Edits to a three-dimensional interface: a minibinder against a Flavobacterium response regulator

The target is a response regulator from Flavobacterium sp., possibly one domain of it; such proteins relay bacterial signals, typically by accepting a phosphate group. The binder is an 84-residue helical minibinder. Structures and binding outcomes here all come from a structure prediction model, not from measurement, so whether any of these designs really binds is unknown.

Target sequence: MKNKIKILLADDEELFRKGLYFLLQRESDMEVIFEASNGQQVLDFLENTDTYPDIILMDLKMPDVNGVEATRMVHKAFPVIKTIALTSYHTRAFIANMLHVGASAYLVKNASPALMVETIRKDYEKGFYYKP
Starting design: NLYYFEDDSIRDTIRYYIRKMLNKAGFRILYALVRYVAAAIKDGYEEEAFEALKEVFIEEGMSEKDAEELAKVIVKSGKKLLNQ

Folding the sequences together gives this model.
């Protein structure tokens, strides 16, 4: 019996978030346990849940509590949870800042399904996946 | 109208987009699917597009509940495009 990687999806764009859910639910070793449309919903879930995610896929451009701020707060309050930043662009300075605030990996939103899945698995396995 | 709509062609085109999304990079294909669905809605084929989306997502392994939900999101997105 294999344990599944427990994933929280945080993205305010419903179409993209549901598409990503569909893509991930096809993987036998992954389970999406919660969907959030802003950073506050992420924080509220983590404070009230009995089952923590292993990985949060965190969109950086969300309303209310944005993904950068949410990543910092999750890293501080729940350091065991690994956060993968989702971004529409990726300058080296931006990526460095995200890693500094506590993201353990990043993905561009137009990454291939294979790369998304690989990044999740490696981040889960190694606890930190840094690749340029 | 740049699109040709009949029952078989709508379902086949939707299947093409969904499978391409699963096998190709990025979500640009998802937004192309939304544009196609918007065109189908404009031509009076909203219900056909909705059912085809739901059926193809189920075919690709999605639960009926989740397939219906995603199909609704895609139709809503297509309607939003038409209102711009």

In the model, the starting design lies mainly against the target's helical stretch from Glu14 to Arg26. Target Phe22 is the hub: Ile18, Met21 and Leu22 of binder helix 1, Phe57 and Glu60 of helix 3, Met62 in the following loop and Leu70 of helix 4 all touch it. Helix 2 covers the neighboring surface, with Phe27 on target Phe16, Gly19, Leu20 and Met116, and Leu30, Tyr31 and Val34 on target Leu15. Polar contacts frame this greasy center. Binder Glu60 pairs with target Arg26, Glu69 with Lys18 and Lys76 with Glu14, while Tyr31 hydrogen-bonds to target Glu13 and Asp66 to target Tyr21.

Each variant below is compared with the parent sequence, meaning the best design so far.

1. The variant carries a single substitution in helix 4, Leu70Phe, and its modelled interaction gets stronger. Leu70 rests on target Lys18 and Phe22. Phe70 keeps both and adds Gly19, probably because the larger aromatic ring covers more of this surface. The substitution is carried forward, so the parent sequence now has Phe70.

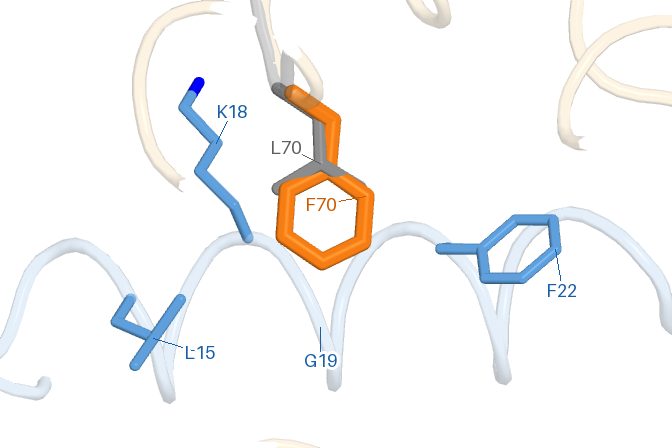
Close-up of Leu70Phe with target Leu15, Lys18, Gly19 and Phe22; the old side chain is gray, the new one orange and the target's residues blue. The close-ups each come from a single predicted structure, whose polar contacts are dashed; the text goes by what most predictions agree on, which may be fewer bonds.

2. This variant combines Ala25Asn/Arg28Met/Phe70Leu, and it scores below the parent sequence. Leu70 returns to touching only target Lys18 and Phe22, without Gly19. In the loop before helix 2, Asn25 comes just within reach of target Pro113, where Ala25 has no steady contact; residue 28, in helix 2, has none before or after. Going back to the smaller Leu70 is probably enough to explain a loss, since the opposite change alone is predicted to help. The effects of the other two substitutions stay unresolved, and the parent sequence is unchanged.

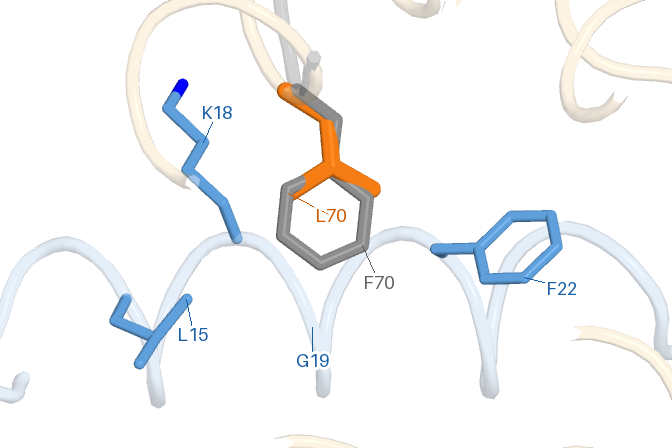
Close-up of Phe70Leu with target Leu15, Lys18, Gly19 and Phe22.

3. Here the substitutions are Phe27Gln/Arg28Thr/Phe70Met, and predicted affinity falls. In helix 2, Phe27 of the parent sequence lies on target Phe16, Gly19, Leu20, Leu23 and Met116; Gln27 keeps only Phe16 and adds Lys109. Thr28 gains hydrogen bonds to target Asn110 through both its backbone and its side chain. Met70 holds Lys18 and Gly19 but loses Phe22. The likely cost is hydrophobic contact that the new hydrogen bonds do not repay, though the three changes cannot be separated. None is kept.

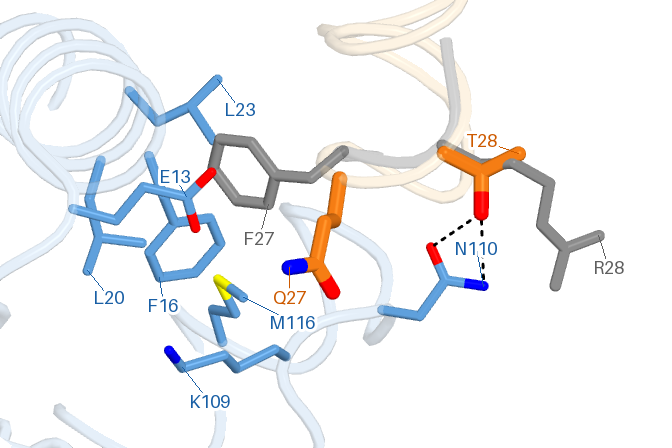
Close-up of Phe27Gln and Arg28Thr with target Glu13, Phe16, Leu20, Leu23, Lys109, Asn110 and Met116.

4. Three positions change together: Leu22Tyr/Met62Val/Val73Asn. Predicted affinity drops sharply, and the parent sequence stands. There, Leu22 touches target Phe22 and Arg26, Met62 touches Phe22, and Val73 in helix 4 touches Glu14 and Leu15. The model finds no reliable placement for the variant, so there are no new contacts to read. Polar Asn73 may suit the surface by target Leu15 poorly, but the blame cannot be assigned to one substitution.

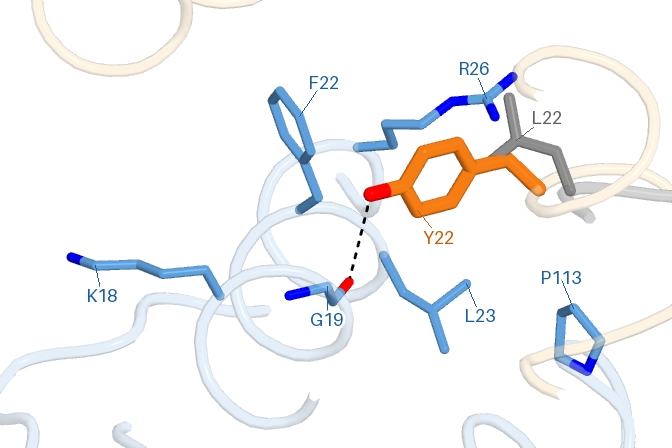
Close-up of Leu22Tyr with target Lys18, Gly19, Phe22, Leu23, Arg26 and Pro113.

5. The only substitution is Leu30Lys, in helix 2, and it is computed to be strongly unfavorable. Leu30 rests on target Leu15, one hydrophobic side chain against another. With Lys30 the model no longer places the binder reliably. The natural inference is that a positive charge is a poor partner for Leu15, and because nothing else changes, the loss belongs to this position. Leu30 stays.

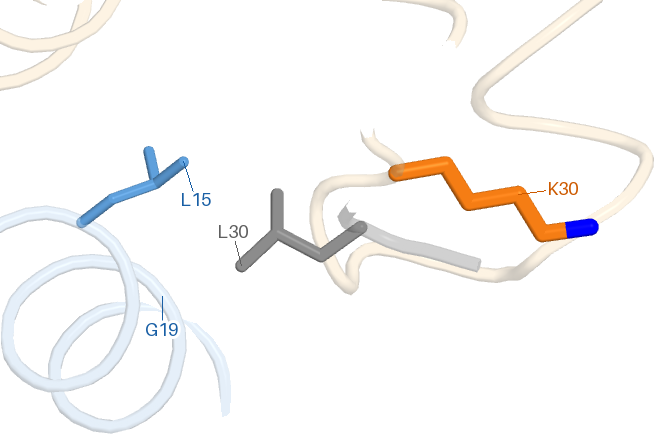
Close-up of Leu30Lys with target Leu15 and Gly19.

6. This variant joins Ala25Met/Phe57Lys/Phe70Ala, and it scores far below the parent sequence. Phe57, in helix 3, sits on target Phe22, and Phe70 covers Lys18, Gly19 and Phe22; Ala25 has no steady contact to lose. Again no dependable pose emerges. Two aromatic side chains disappear from around target Phe22, one replaced by a charge and the other by a small methyl group, which probably strips the hub of cover. How the loss divides among the three is unknown, and all are dropped.

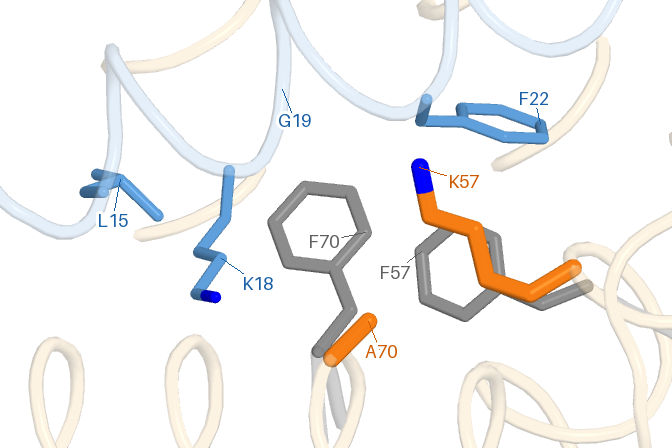
Close-up of Phe70Ala and Phe57Lys, with the variant laid onto the earlier design's pose, and target Leu15, Lys18, Gly19 and Phe22.

7. The substitutions are Leu22Ile/Phe27Met/Ser77Asp, and predicted affinity rises. Ile22 holds the same two target residues as Leu22, Phe22 and Arg26. Met27 keeps Phe16, Gly19 and Leu23 but gives up Leu20 and Met116, and Asp77, near the end of helix 4, grazes Leu15 much as Ser77 does. Elsewhere, Met62 gains target Tyr21, while Glu69 loses its packing against Lys18. These contacts do not explain the gain, nor can it be credited to one substitution. All three are carried forward together, alongside Phe70.

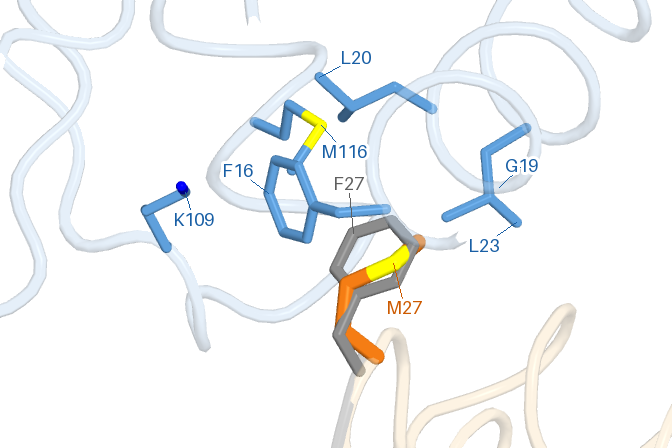
Close-up of Phe27Met with target Phe16, Gly19, Leu20, Leu23, Lys109 and Met116.

8. Leu30Val is tested alone, and the modelled interaction gets much weaker. Val30 still touches target Leu15, and nearby Arg28 even gains contact with target Asn110. The listed contacts therefore do not account for so large a fall. One possibility is that Val, being smaller than Leu, fills the space beside Leu15 less completely. The parent sequence keeps Leu30.

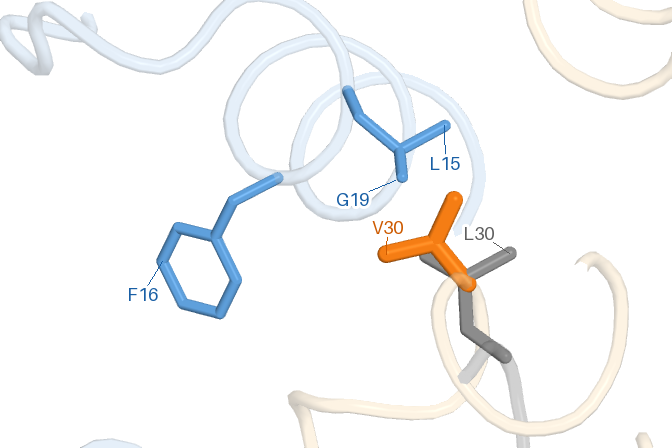
Close-up of Leu30Val with target Leu15, Phe16 and Gly19.

9. Arg28Lys/Leu30Val/Glu47Lys are made together, and the result is computed to be far less favorable than the parent sequence. Neither Arg28 nor Glu47, in helix 3, has a steady target contact beforehand, whereas Leu30 rests on target Leu15. The variant has no trustworthy pose. Leu30Val alone is already predicted to cost a great deal, so it probably suffices here; this variant says little about the two Lys substitutions. None is adopted.

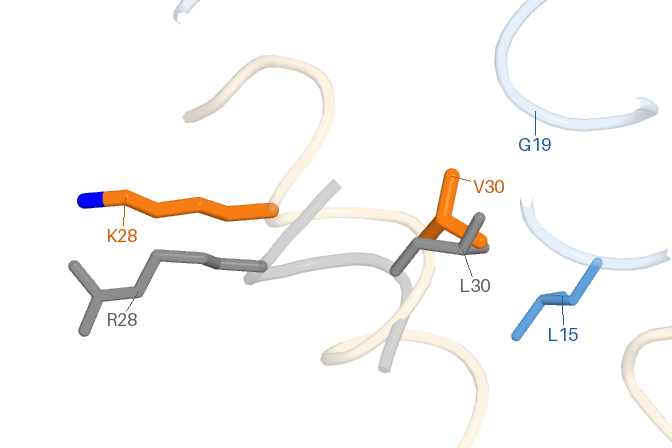
Close-up of Leu30Val and Arg28Lys with target Leu15 and Gly19.

10. All three substitutions, Phe70Asn/Ile74Val/Asp77Ser, lie in helix 4. Predicted affinity decreases by a wide margin. Asn70 trades the broad contact of Phe70 with target Lys18, Gly19 and Phe22 for one side-chain hydrogen bond to the backbone of Lys18. Val74 stays at the fringe of Leu15, Ser77 settles more firmly on it, and Glu69 and Val73 both gain contact with Lys18. Those gains do not offset the loss, perhaps because small, polar Asn cannot replace an aromatic ring over Phe22. The parent sequence is retained.

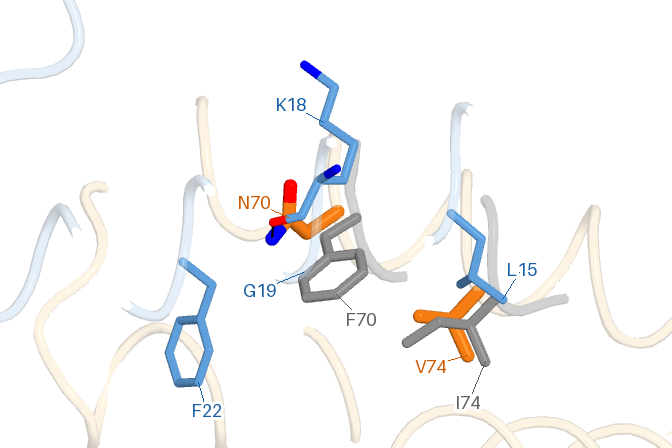
Close-up of Phe70Asn and Ile74Val with target Leu15, Lys18, Gly19 and Phe22.

11. With Leu30Phe/Phe57Met/Glu60Ala, the variant scores far below the parent sequence. Phe30 holds target Leu15 and adds Gly19, and Met57 still touches Phe22. Ala60 keeps contact with Phe22 and its backbone hydrogen bond to Arg26, but it has no charge and the salt bridge to Arg26 is gone. There are losses at unchanged positions too: Tyr31 no longer hydrogen-bonds to target Glu13, and Phe70 lets go of Gly19 and Phe22, while Asp77 gains Leu15. The interface seems to have shifted, with no single substitution identifiable as the cause. None is carried forward.

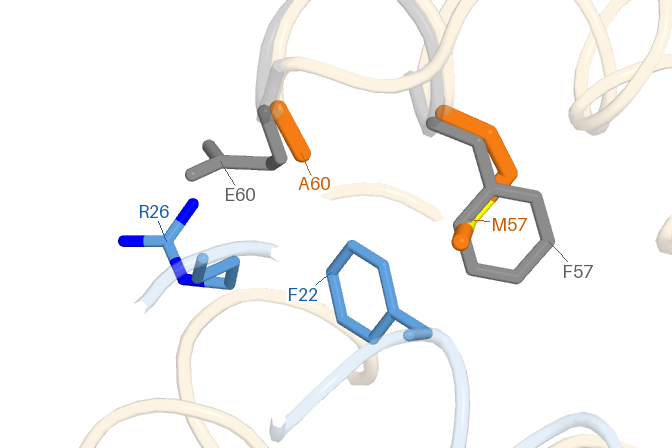
Close-up of Glu60Ala and Phe57Met with target Phe22 and Arg26.

12. Gly61Asn/Phe70Gln/Lys76Arg change a loop and two points on helix 4, and predicted affinity falls steeply. In the parent sequence Gly61 just grazes target Gln25, Phe70 covers Lys18, Gly19 and Phe22, and Lys76 forms a salt bridge with Glu14. The model gives no reliable arrangement for the variant. Arg76 keeps the positive charge, so the swap of an aromatic ring for polar Gln70 is the likelier problem, though this is not isolated. The parent sequence remains.

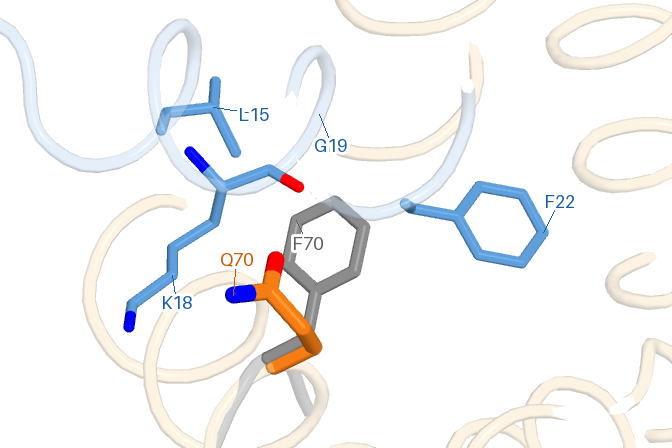
Close-up of Phe70Gln, with the variant laid onto the earlier design's pose, and target Leu15, Lys18, Gly19 and Phe22.

13. The variant combines Ile22Pro/Lys24Asn/Glu60Trp, and its modelled interaction gets weaker. Pro22 keeps target Arg26 but loses Phe22. Asn24, in the loop after helix 1, grazes Ser112 and Pro113 just as Lys24 does. Trp60 lies on both Phe22 and Arg26, yet the backbone hydrogen bond and the salt bridge to Arg26 vanish; an uncharged side chain cannot form the latter. Asp77 gains contact with Leu15. The separate contributions are unknown, and no substitution is kept.

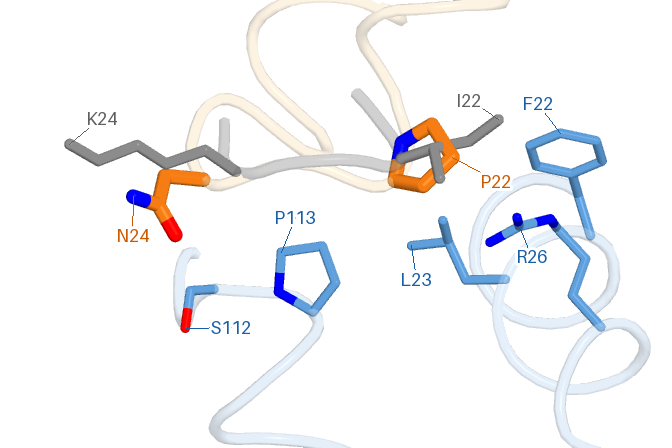
Close-up of Ile22Pro and Lys24Asn with target Phe22, Leu23, Arg26, Ser112 and Pro113.

14. Leu30Tyr/Tyr31Glu/Asp77Ala are introduced together, and the change is computed to be highly unfavorable. Tyr30 leaves target Leu15 for Gly19, where it packs and its side chain hydrogen-bonds to the backbone. Glu31 loses both the hydrogen bond to Glu13 and the contact with Leu15, and Ala77 no longer reaches the target. A negative charge near target Glu13 would be expected to repel, but the shares of the three substitutions cannot be told apart. The parent sequence is unchanged.

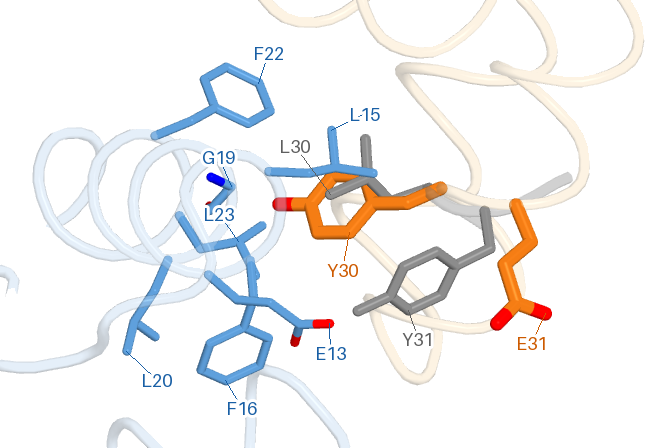
Close-up of Leu30Tyr and Tyr31Glu with target Glu13, Leu15, Phe16, Gly19, Leu20, Phe22 and Leu23.

15. Phe57Tyr adds one hydroxyl group in helix 3, and predicted affinity drops sharply. Tyr57 still rests on target Phe22, and Met21 even gains Gly19, so the contacts do not show why. The added polarity may be poorly tolerated in this hydrophobic cluster. As a lone substitution, it does tie the loss to this position, and Phe57 stays.

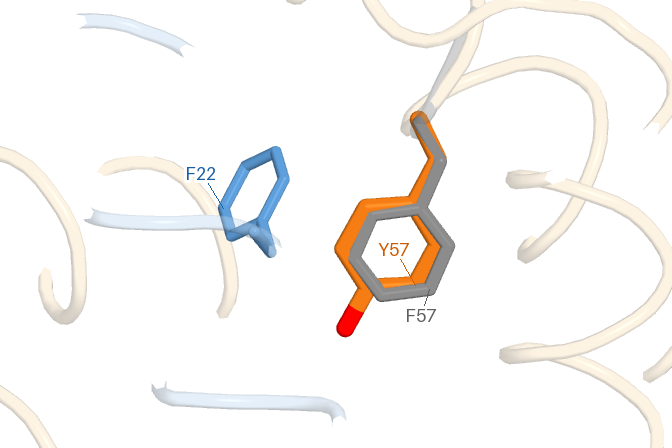
Close-up of Phe57Tyr with target Phe22.

16. Arg28Lys, on its own in helix 2, leaves predicted affinity essentially level with the parent sequence. Arg28 has no steady target contact, and Lys28 only brushes Asn110. Both side chains are long and positively charged, so a small effect at the rim is unsurprising. The substitution is not carried forward.

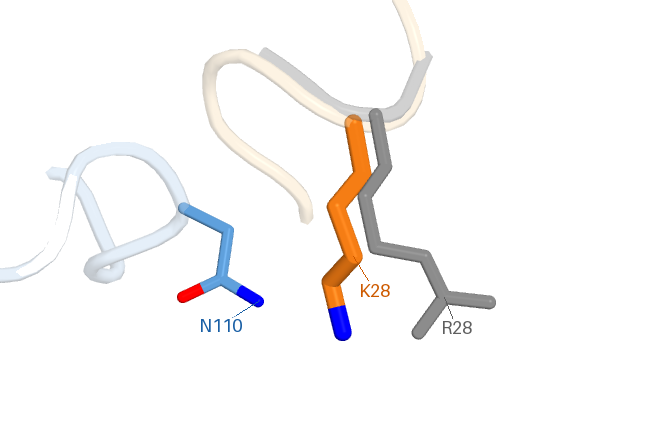
Close-up of Arg28Lys with target Asn110.

17. This variant contains Ile18Ala/Glu60Ile/Phe70Trp, and it scores far below the parent sequence. Ala18 loses the contact that Ile18 of helix 1 makes with target Phe22, probably because it is too small. Ile60 retains Phe22 and the backbone hydrogen bond to Arg26 but not the salt bridge. Trp70 touches the same three residues as Phe70. Around them, Phe57 loses Phe22 and Met62 loses Tyr21, while Ile22 gains Leu23 and Glu69 gains packing on Lys18. The cause remains shared among the three, and all are discarded.

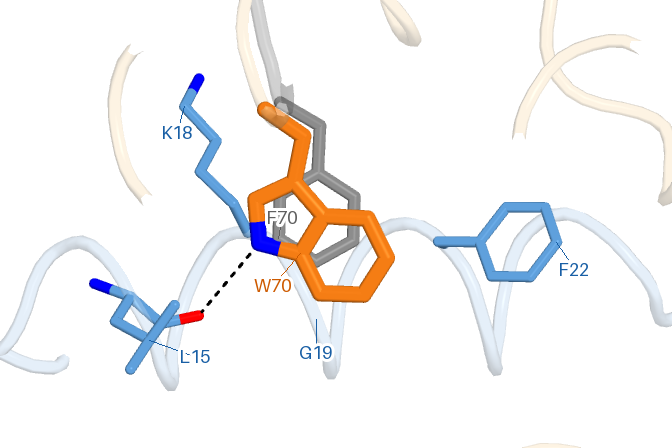
Close-up of Phe70Trp with target Leu15, Lys18, Gly19 and Phe22.

18. Met62Leu, in the loop between helices 3 and 4, gives a predicted affinity about equal to that of the parent sequence. Leu62 touches target Tyr21 and Phe22, exactly as Met62 does. The two side chains are similar in size and both hydrophobic, which fits the neutral result. Met62 is retained.

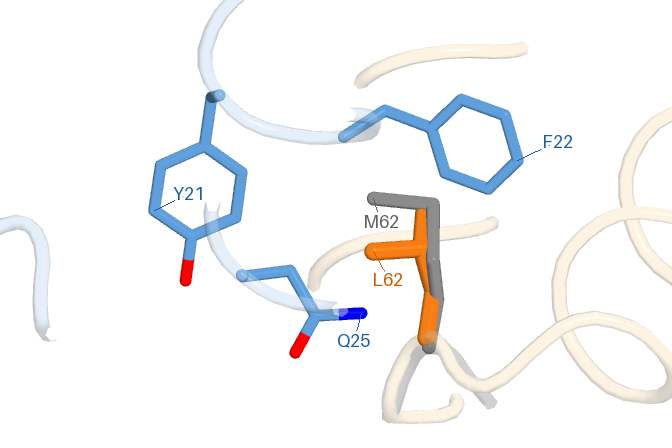
Close-up of Met62Leu with target Tyr21, Phe22 and Gln25.

19. Met62Phe puts an aromatic ring at the same loop position, and the modelled interaction gets weaker. Phe62 keeps target Phe22 and reaches Gln25 and Arg26, but gives up Tyr21. Glu60 also loses its packing on Phe22, while Asp77 gains Leu15. The bulkier ring may disturb its neighbors, so more contacts at one residue need not mean a better interface. The parent sequence keeps Met62.

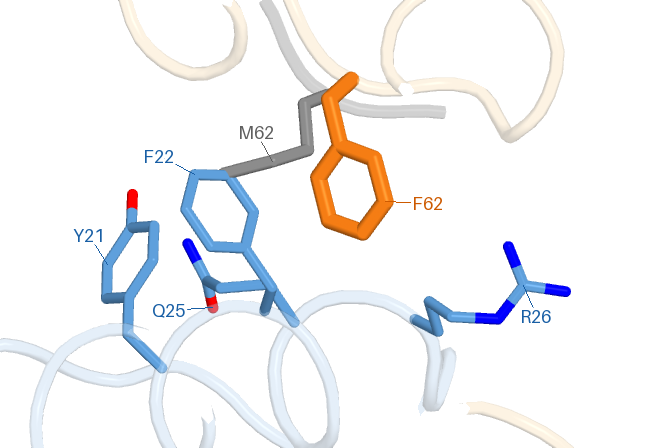
Close-up of Met62Phe with target Tyr21, Phe22, Gln25 and Arg26.

The best design overall is therefore the one that has Phe70 together with Ile22, Met27 and Asp77. Its predicted affinity is far above that of the starting design, and its interface is modelled with confidence.

Final design: NLYYFEDDSIRDTIRYYIRKMINKAGMRILYALVRYVAAAIKDGYEEEAFEALKEVFIEEGMSEKDAEEFAKVIVKDGKKLLNQ

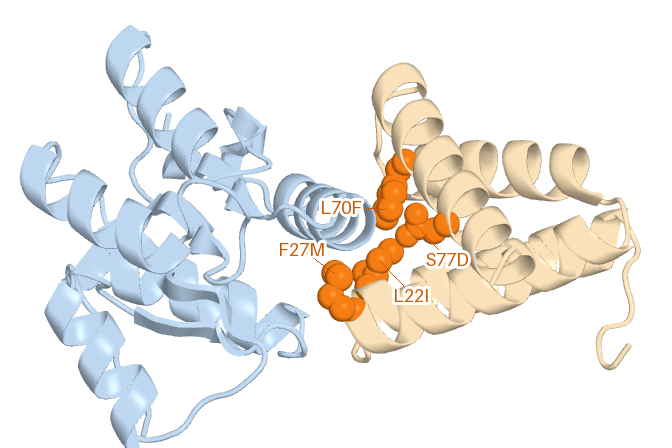
The whole final complex, with the target in pale blue, the binder in pale orange and the side chains that differ from the start as orange spheres.

What this target wants, as far as the predictions favor anything, is a hydrophobic patch centered on its Phe22 and Leu15, with matched charges around it. The clearest requirements are at three binder positions. Position 30, facing Leu15, should be Leu: Lys and Val are each strongly unfavorable alone, and Phe and Tyr appear only in combinations that do badly. Position 57, on Phe22, should be Phe, since even Tyr alone is costly. Position 70 favors Phe, which improves on Leu by itself; Met, Ala, Asn, Gln and Trp all occur in losing combinations, so their own effects are less certain.

Other positions allow more choice. Met and Leu are equivalent at 62, where Phe is worse. Arg and Lys are equivalent at 28. Ile22, Met27 and Asp77 are favored as a set, without evidence for each alone.

Charge should complement the target: an acidic residue at 60 for Arg26 and at 69 for Lys18, and a basic one at 76 for Glu14. Each variant that replaces Glu60 loses its salt bridge and scores lower, though always alongside other changes. Tyr31, near Glu13, and Ile18, on Phe22, also look worth keeping, on similarly shared evidence. The main things to avoid are charged or polar side chains in the hydrophobic center, and the assumption that a preserved contact, or an extra one, guarantees a better predicted result.